Client: The target is a gluconate 2-dehydrogenase subunit 3 family protein from Myxococcales.

Target sequence: MMNRRTVLFGLGGALVLGCAGAAGRLSMGYAVPAGDVPIGLSERELSIVRAIVEVLCPEEEGLPGGLALGVHQRIDEEVWSMPQALADDVRSAISALELIPLARYGSRLSRLSPERRVEAFEWMLARAPRVVGQAANALKQMCGLFWYARDETWAAIGYDGPWVKTPRPPPSSVAYAALLAERRGA

Starting minibinder: MSKKERVLLRFLKFFLGDDVDDDLDEETLKKAEFLFEFIHEHGFSSFSSLFKPFNFMLNFFFGKS

Folding the sequences together gives this model.
């Protein structure tokens, strides 16, 4: 004879397993290539950032793509060097941008094809000044500012760079570079 | 359109959106070059140090009015 405890346990157990399965799937499939080192971000977060950089900073003739130029690694450095509260906000934004497209596109942002990923990102931008649009804009601005800061993008417009520029990286950038080299086994 | 103009147009469309006129006049090109050089000169700066002055200049040059 089946009693209420058996039925309730079965329904409760199925719900818990269903939620755990969904959470597990939403956490799976995040990897980064060798050489990419999550220091300020988790591996999952860096993988999501890679997917964003891939479509916002695409390679074009004469203009190297943002992934080739390490824009994702530069964003990892930025988060590493931020005050904790701001870094936590950026990490939350990355997670939100990954998951918001589920409601409209049926897939996580990083799992969308490049064309649909652009569409989803532009849709999220169109919600400005809402938190989603603000998050999307912040990530886009990081991508653009760090991408066009690279000397390689200057070559595309015929510049040799400033004649008298003397690079003086901040102490945090020097420290990060040392950590990155250590993690890569240099 | 020259390679330089194409890259600068793409740069402007990145930050201002696709409604940037594809036909760039000389004044617009000079503004784009200035912003591009600003980013390079401050490339080691933190995002927070770059974000506000860059967007202030971007809006000053190309803002709504």
């Amino acid at each position: 004879m089946m009693n209420r405890r058996t039925v309730l346990f079965g329904l409760g157990g199925a719900l818990v397993l269903g939620c755990a399965g969904a959470a597990g799937r939403l956490s799976m499939g995040y990897a980064v290539p060798a050489g990419d080192v999550p220091i300020g971000l988790s591996e999952r977060e860096l993988s999501i950032v890679r997917a964003i950089v891939e479509v916002l900073c695409p390679e074009e003739e004469g203009l190297p793509g943002g992934l080739a130029l390490g824009v994702h690694q530069r964003i990892d450095e930025e988060v590493w060097s931020m005050p904790q509260a701001l870094a936590d906000d950026v990490r939350s934004a990355i997670s939100a941008l990954e998951l918001i497209p589920l409601a409209r596109y049926g897939s996580r942002l990083s799992r969308l094809s490049p064309e649909r990923r652009v569409e989803a990102f532009e849709w999220m931008l169109a919600r400005a000044p809402r938190v989603v649009g603000q998050a999307a804009n912040a990530l886009k601005q990081m991508c653009g500012l760090f991408w066009y800061a690279r000397d390689e993008t200057w070559a595309a417009i015929g510049y040799d760079g400033p004649w008298v520029k003397t690079p003086r990286p901040p102490p945090s950038s020097v420290a990060y570079a040392a950590l990155l080299a250590e993690r890569r086994g240099a | 359109m020259s390679k330089k103009e194409r890259v600068l147009l793409r740069f402007l469309k990145f930050f201002l959106g696709d409604d940037v006129d594809d036909d760039l006049d000389e004044e617009t090109l000079k503004k784009a070059e200035f912003l591009f050089e600003f980013i390079h000169e401050h490339g080691f700066s933190s995002f927070s140090s770059l974000f506000k002055p860059f967007n202030f200049m971007l809006n000053f040059f190309f803002g709504k009015s």

Consultant: Every structure and outcome here comes from prediction, with no binding measured.

Client: What does S49E do to the binder in the first trial?

Consultant: It is predicted to be beneficial and is carried forward. Neither serine nor glutamate at this helix 3 position makes a lasting contact with the target, so the contacts don't explain the gain.

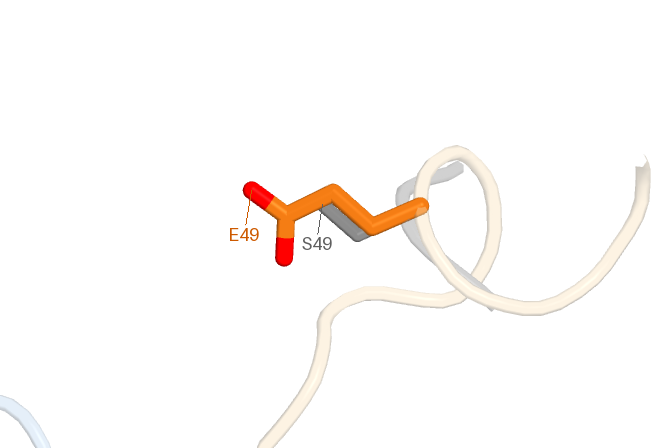
S49E, with no target residue near enough to draw; close-ups show old side chains in gray, new ones in orange and target residues in blue. Only one of the repeated predictions is pictured each time, with dashes for its possible hydrogen bonds; only those that persist from model to model count as bonds in the text.

Client: What about K3I+I39A+F44A?

Consultant: It scores far below the best design so far. The binder's K3 lies against target G62 and A156, I39 against L145, Y148 and A149, and the loop residue F44 against P167, P169 and P170. Their replacements only graze the target. Lost packing is a likely cause, though no single mutation can be blamed.

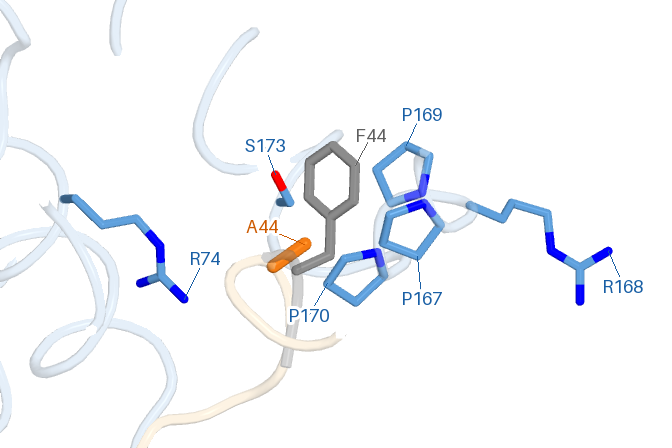
F44A beside target R74, P167, P169 and P170.

Client: And F14L, in helix 1?

Consultant: Predicted affinity falls. The phenylalanine nestles among target L56, K140, C143 and G144, with a backbone hydrogen bond to K140. Leucine contacts just G144 and W147, and the binder's R10 loses its hydrogen bond to target P58. A smaller, branched side chain probably fills this site less well than a flat ring.

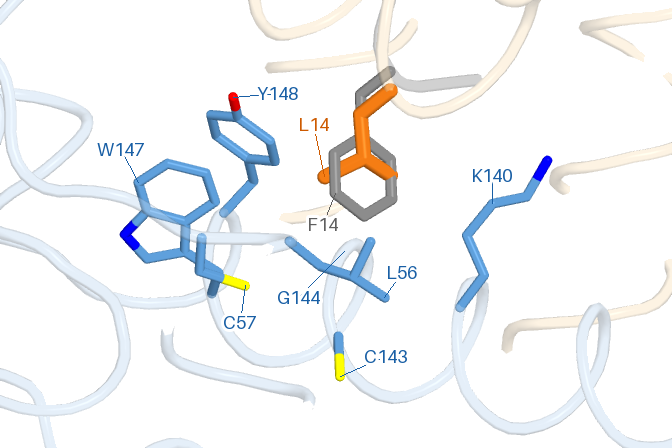
F14L among target L56, K140, C143, G144 and W147.

Client: How does R6V fare?

Consultant: It is predicted to be neutral and is not kept. This helix 1 arginine only brushes target E61, and valine makes no stable contact. The binder's K3 also slips off target G62 and A156, suggesting that this edge contributes little.

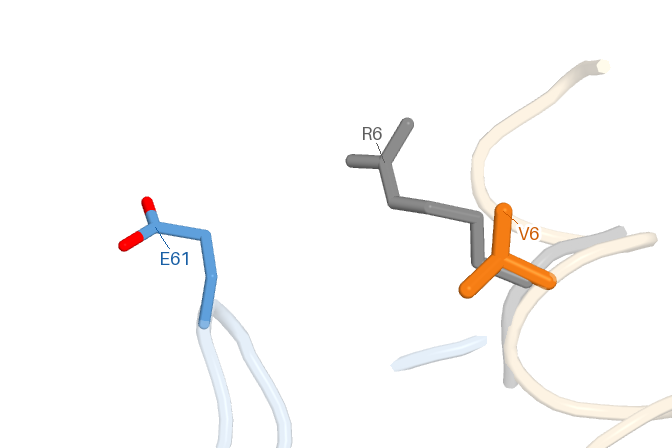
R6V near target E61.

Client: What happens with F14R+E37V+L50M?

Consultant: It is a far poorer predicted binder, with no reliable placement on the target. The mutations disturb F14's site, E37's contact with target W154 and L50's with target L145. Putting a charge in F14's largely nonpolar surroundings could be costly, but this trial doesn't isolate that.

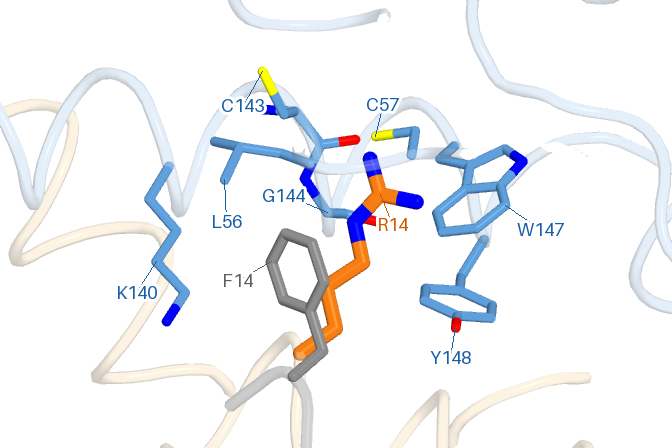
F14R, superimposed on the earlier design's pose, among target L56, K140, C143 and G144.

Client: And L8F alone?

Consultant: It is predicted to be strongly deleterious. This helix 1 leucine makes only glancing contact with target I157, and the variant cannot be positioned confidently. So light a contact doesn't explain the loss; the larger ring may crowd the interface or the binder's own fold.

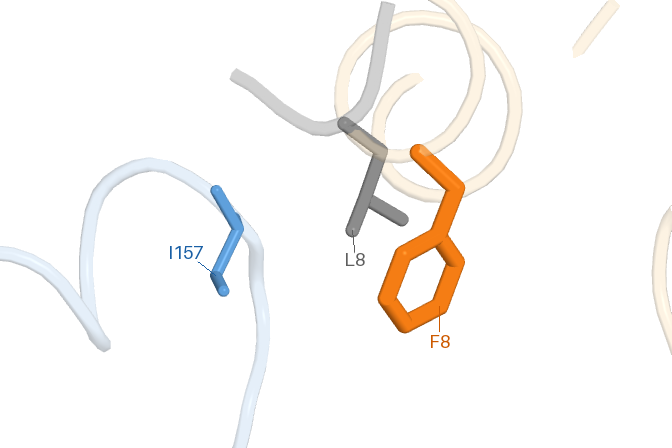
L8F near target I157.

Client: What does F47I do in helix 3?

Consultant: It is predicted to destabilize the complex. The phenylalanine rests on target E78, Q141, M142 and L145. Isoleucine keeps the backbone hydrogen bond to E78 and most of the packing, but trades Q141 for F146. The ring's shape seems to matter beyond simple hydrophobicity.

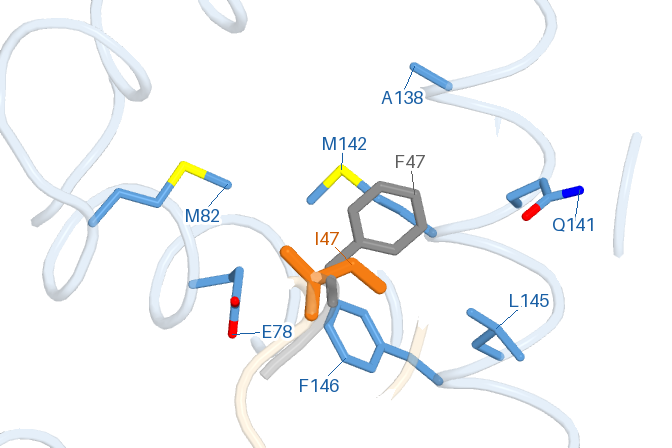
F47I with target E78, Q141, M142, L145 and F146.

Client: How about R10Y?

Consultant: Predicted affinity falls sharply, and no trustworthy pose emerges. From helix 1, the arginine forms a salt bridge with target E60, hydrogen-bonds to the P58 backbone, and lies along L63 and W147. Tyrosine has neither its positive charge nor its flexibility, which plausibly explains the loss.

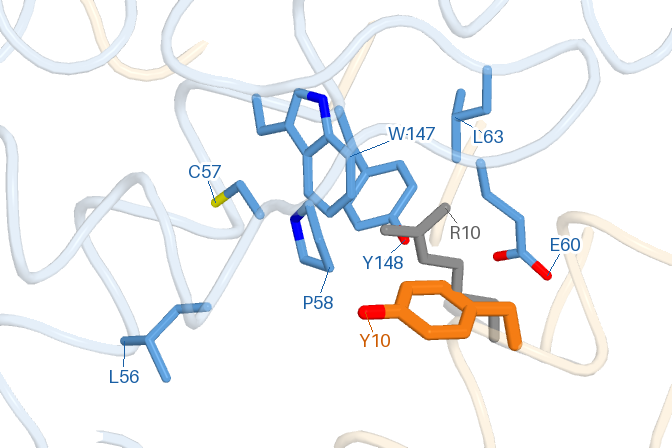
R10Y, overlaid on the earlier design's pose, with target P58, E60, L63 and W147.

Client: What about the neighboring position, with F11H?

Consultant: It scores far below the best design so far. Histidine still meets target Y148, as phenylalanine does, but the binder's F36 loses target T153 and I157. The nonpolar ring may support the packing around it in a way a polar ring cannot.

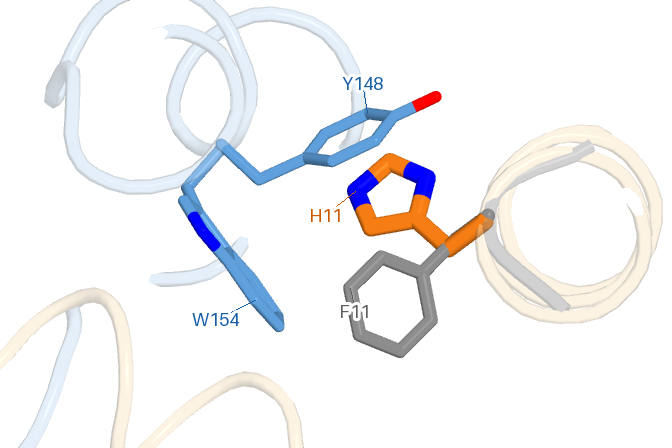
F11H with target Y148 and W154.

Client: And F11G?

Consultant: It is predicted to be deleterious, though less so than histidine. Glycine hardly reaches target Y148, the binder's F36 again loses T153 and I157, and R10 loses its hydrogen bond to target P58. Both variants suggest that F11 braces its neighbors, but the contacts don't explain why histidine costs more.

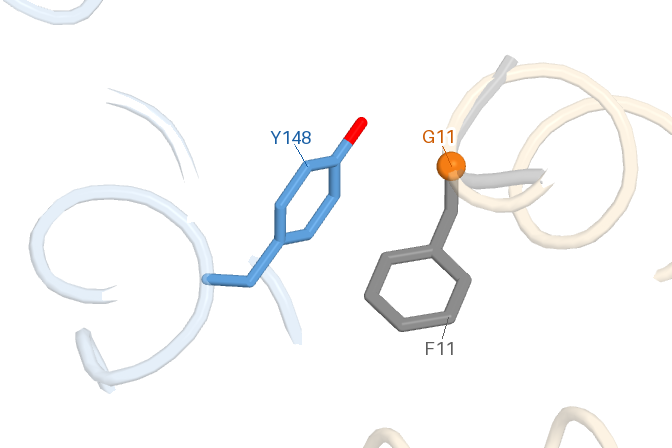
F11G beside target Y148.

Client: What comes of F36A+E37L+F51Y?

Consultant: Predicted affinity is about unchanged, so these are not kept. In helix 2, A36 retains target W154 but gives up Y148, T153 and I157, while L37 moves from W154 to Y159 and W163. Y51 touches target Q141, as F51 does. Gains and losses may cancel, but their separate effects are unknown.

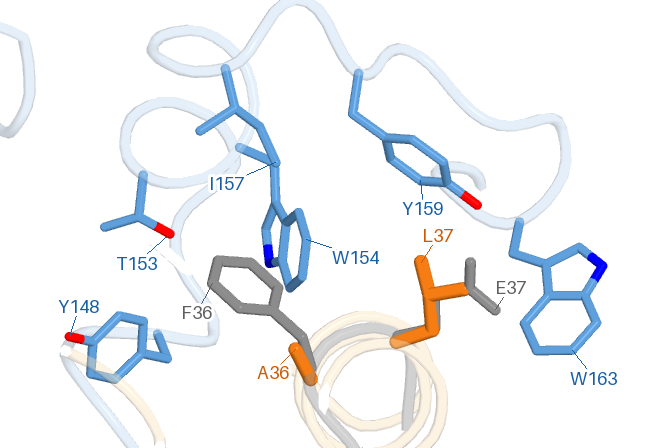
F36A+E37L with target Y148, T153, W154, I157, Y159 and W163.

Client: And K4L+R10F+F51K?

Consultant: It is a much poorer predicted binder, and its pose is uncertain. Beforehand, K4 touches target I157, F51 touches Q141, and R10 pairs with E60. Losing the arginine would fit the R10Y result, although the other mutations may contribute.

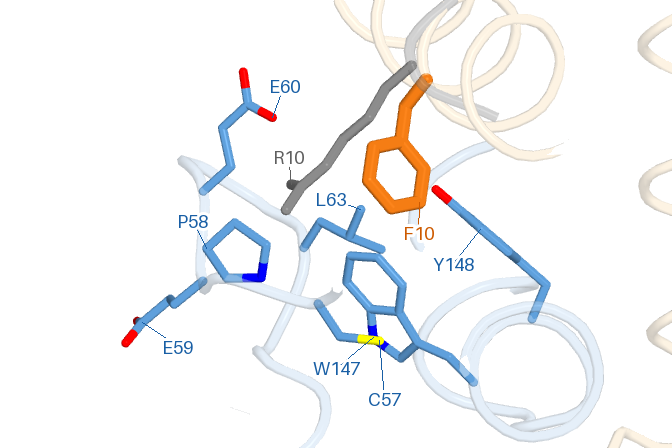
R10F, placed on the earlier design's pose, near target P58, E60, L63 and W147.

Client: How does V7I+F47N+L50I fare?

Consultant: It is predicted to destabilize the complex greatly. I7 keeps the valine's contacts with target A156 and I157. In helix 3, however, N47 loses the whole patch of E78, Q141, M142 and L145, and I50 leaves L145. That lost packing is a plausible cause, though the mutations can't be judged separately.

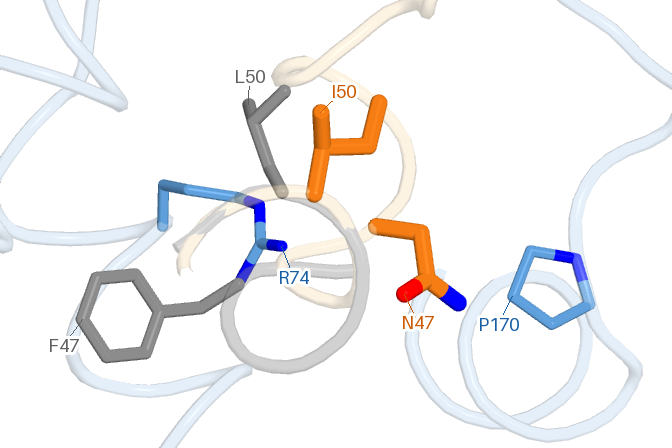
F47N+L50I, with the old binder superimposed on the new pose, near target R74 and P170.

Client: What about F36M?

Consultant: It scores above the best design so far and is carried forward. Methionine covers the same target residues as phenylalanine: Y148, T153, W154 and I157. Its flexible, nonpolar chain may fit them more comfortably, but no new packing contact accounts for the gain.

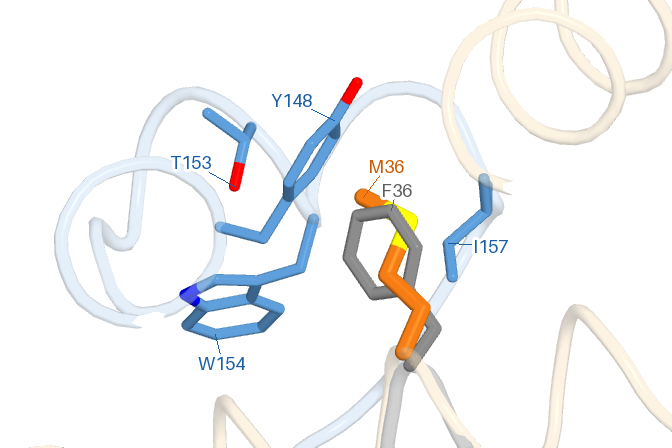
F36M against target Y148, T153, W154 and I157.

Client: And E37K+I39V+F60S?

Consultant: Predicted affinity rises, and all three are kept. With M36 present, E37 has no persistent contact, whereas K37 lies against target W154, Y159 and W163. Lysine's long chain and positive charge can both suit aromatic rings. V39 preserves the contacts with target L145, Y148 and A149, and position 60 in helix 3 stays off the interface. The lysine is an appealing explanation, but the credit belongs to the set.

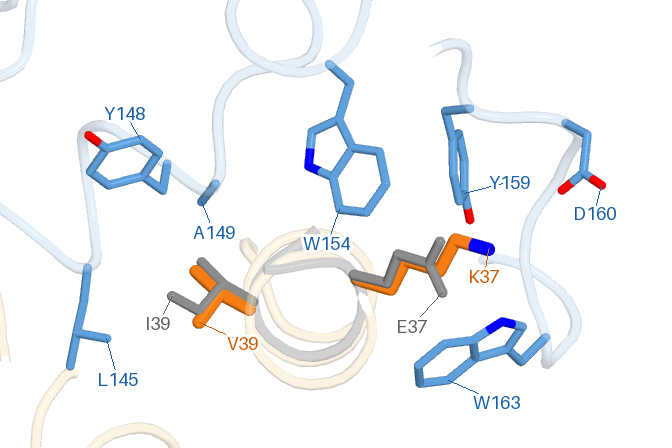
I39V+E37K with target L145, Y148, A149, W154, Y159 and W163.

Client: What does F14A do?

Consultant: It is predicted to be deleterious and is dropped. The phenylalanine contacts target L56, K140, C143, G144 and W147, while alanine merely skims K140 and Y148. The binder's F15 also loses target Y148. As with leucine, the site is probably underfilled.

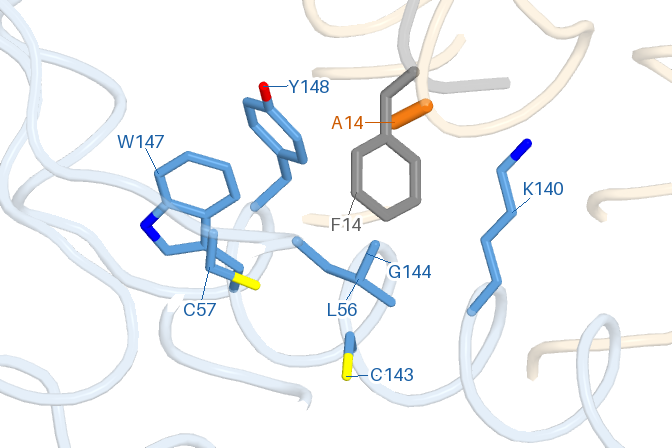
F14A among target L56, K140, C143, G144, W147 and Y148.

Client: Which design is best overall?

Consultant: The one carrying F36M+E37K+I39V+S49E+F60S. It is a far better predicted binder than the starting design, with a confidently modelled interface.

Final sequence: MSKKERVLLRFLKFFLGDDVDDDLDEETLKKAEFLMKFVHEHGFSSFSELFKPFNFMLNSFFGKS

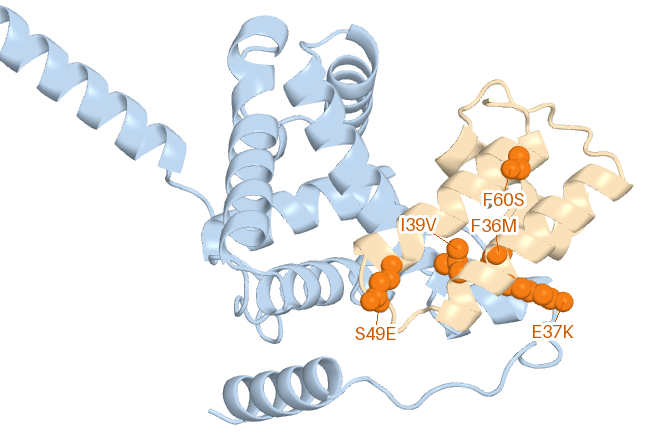
The whole final complex, with the target in pale blue, the binder in pale orange and side chains that differ from the start as orange spheres.

Client: What does this target want from a binder?

Consultant: In helix 1, the predictions favor arginine at 10 to pair with target E60, phenylalanine at 11 against Y148, and phenylalanine at 14 beside L56, C143 and G144. In helix 2, they favor methionine at 36 against target W154 and I157, and, as part of a combination, lysine at 37 by the aromatic rings and valine at 39. In helix 3, they favor phenylalanine at 47 over target Q141 and M142.

The binder's F15, L50, F51 and F54 also cover target L145, and H40 hydrogen-bonds to D151, though none is tested alone. The predictions argue against aromatic replacements for R10, smaller or polar residues at 11, 14 and 47, and phenylalanine at 8.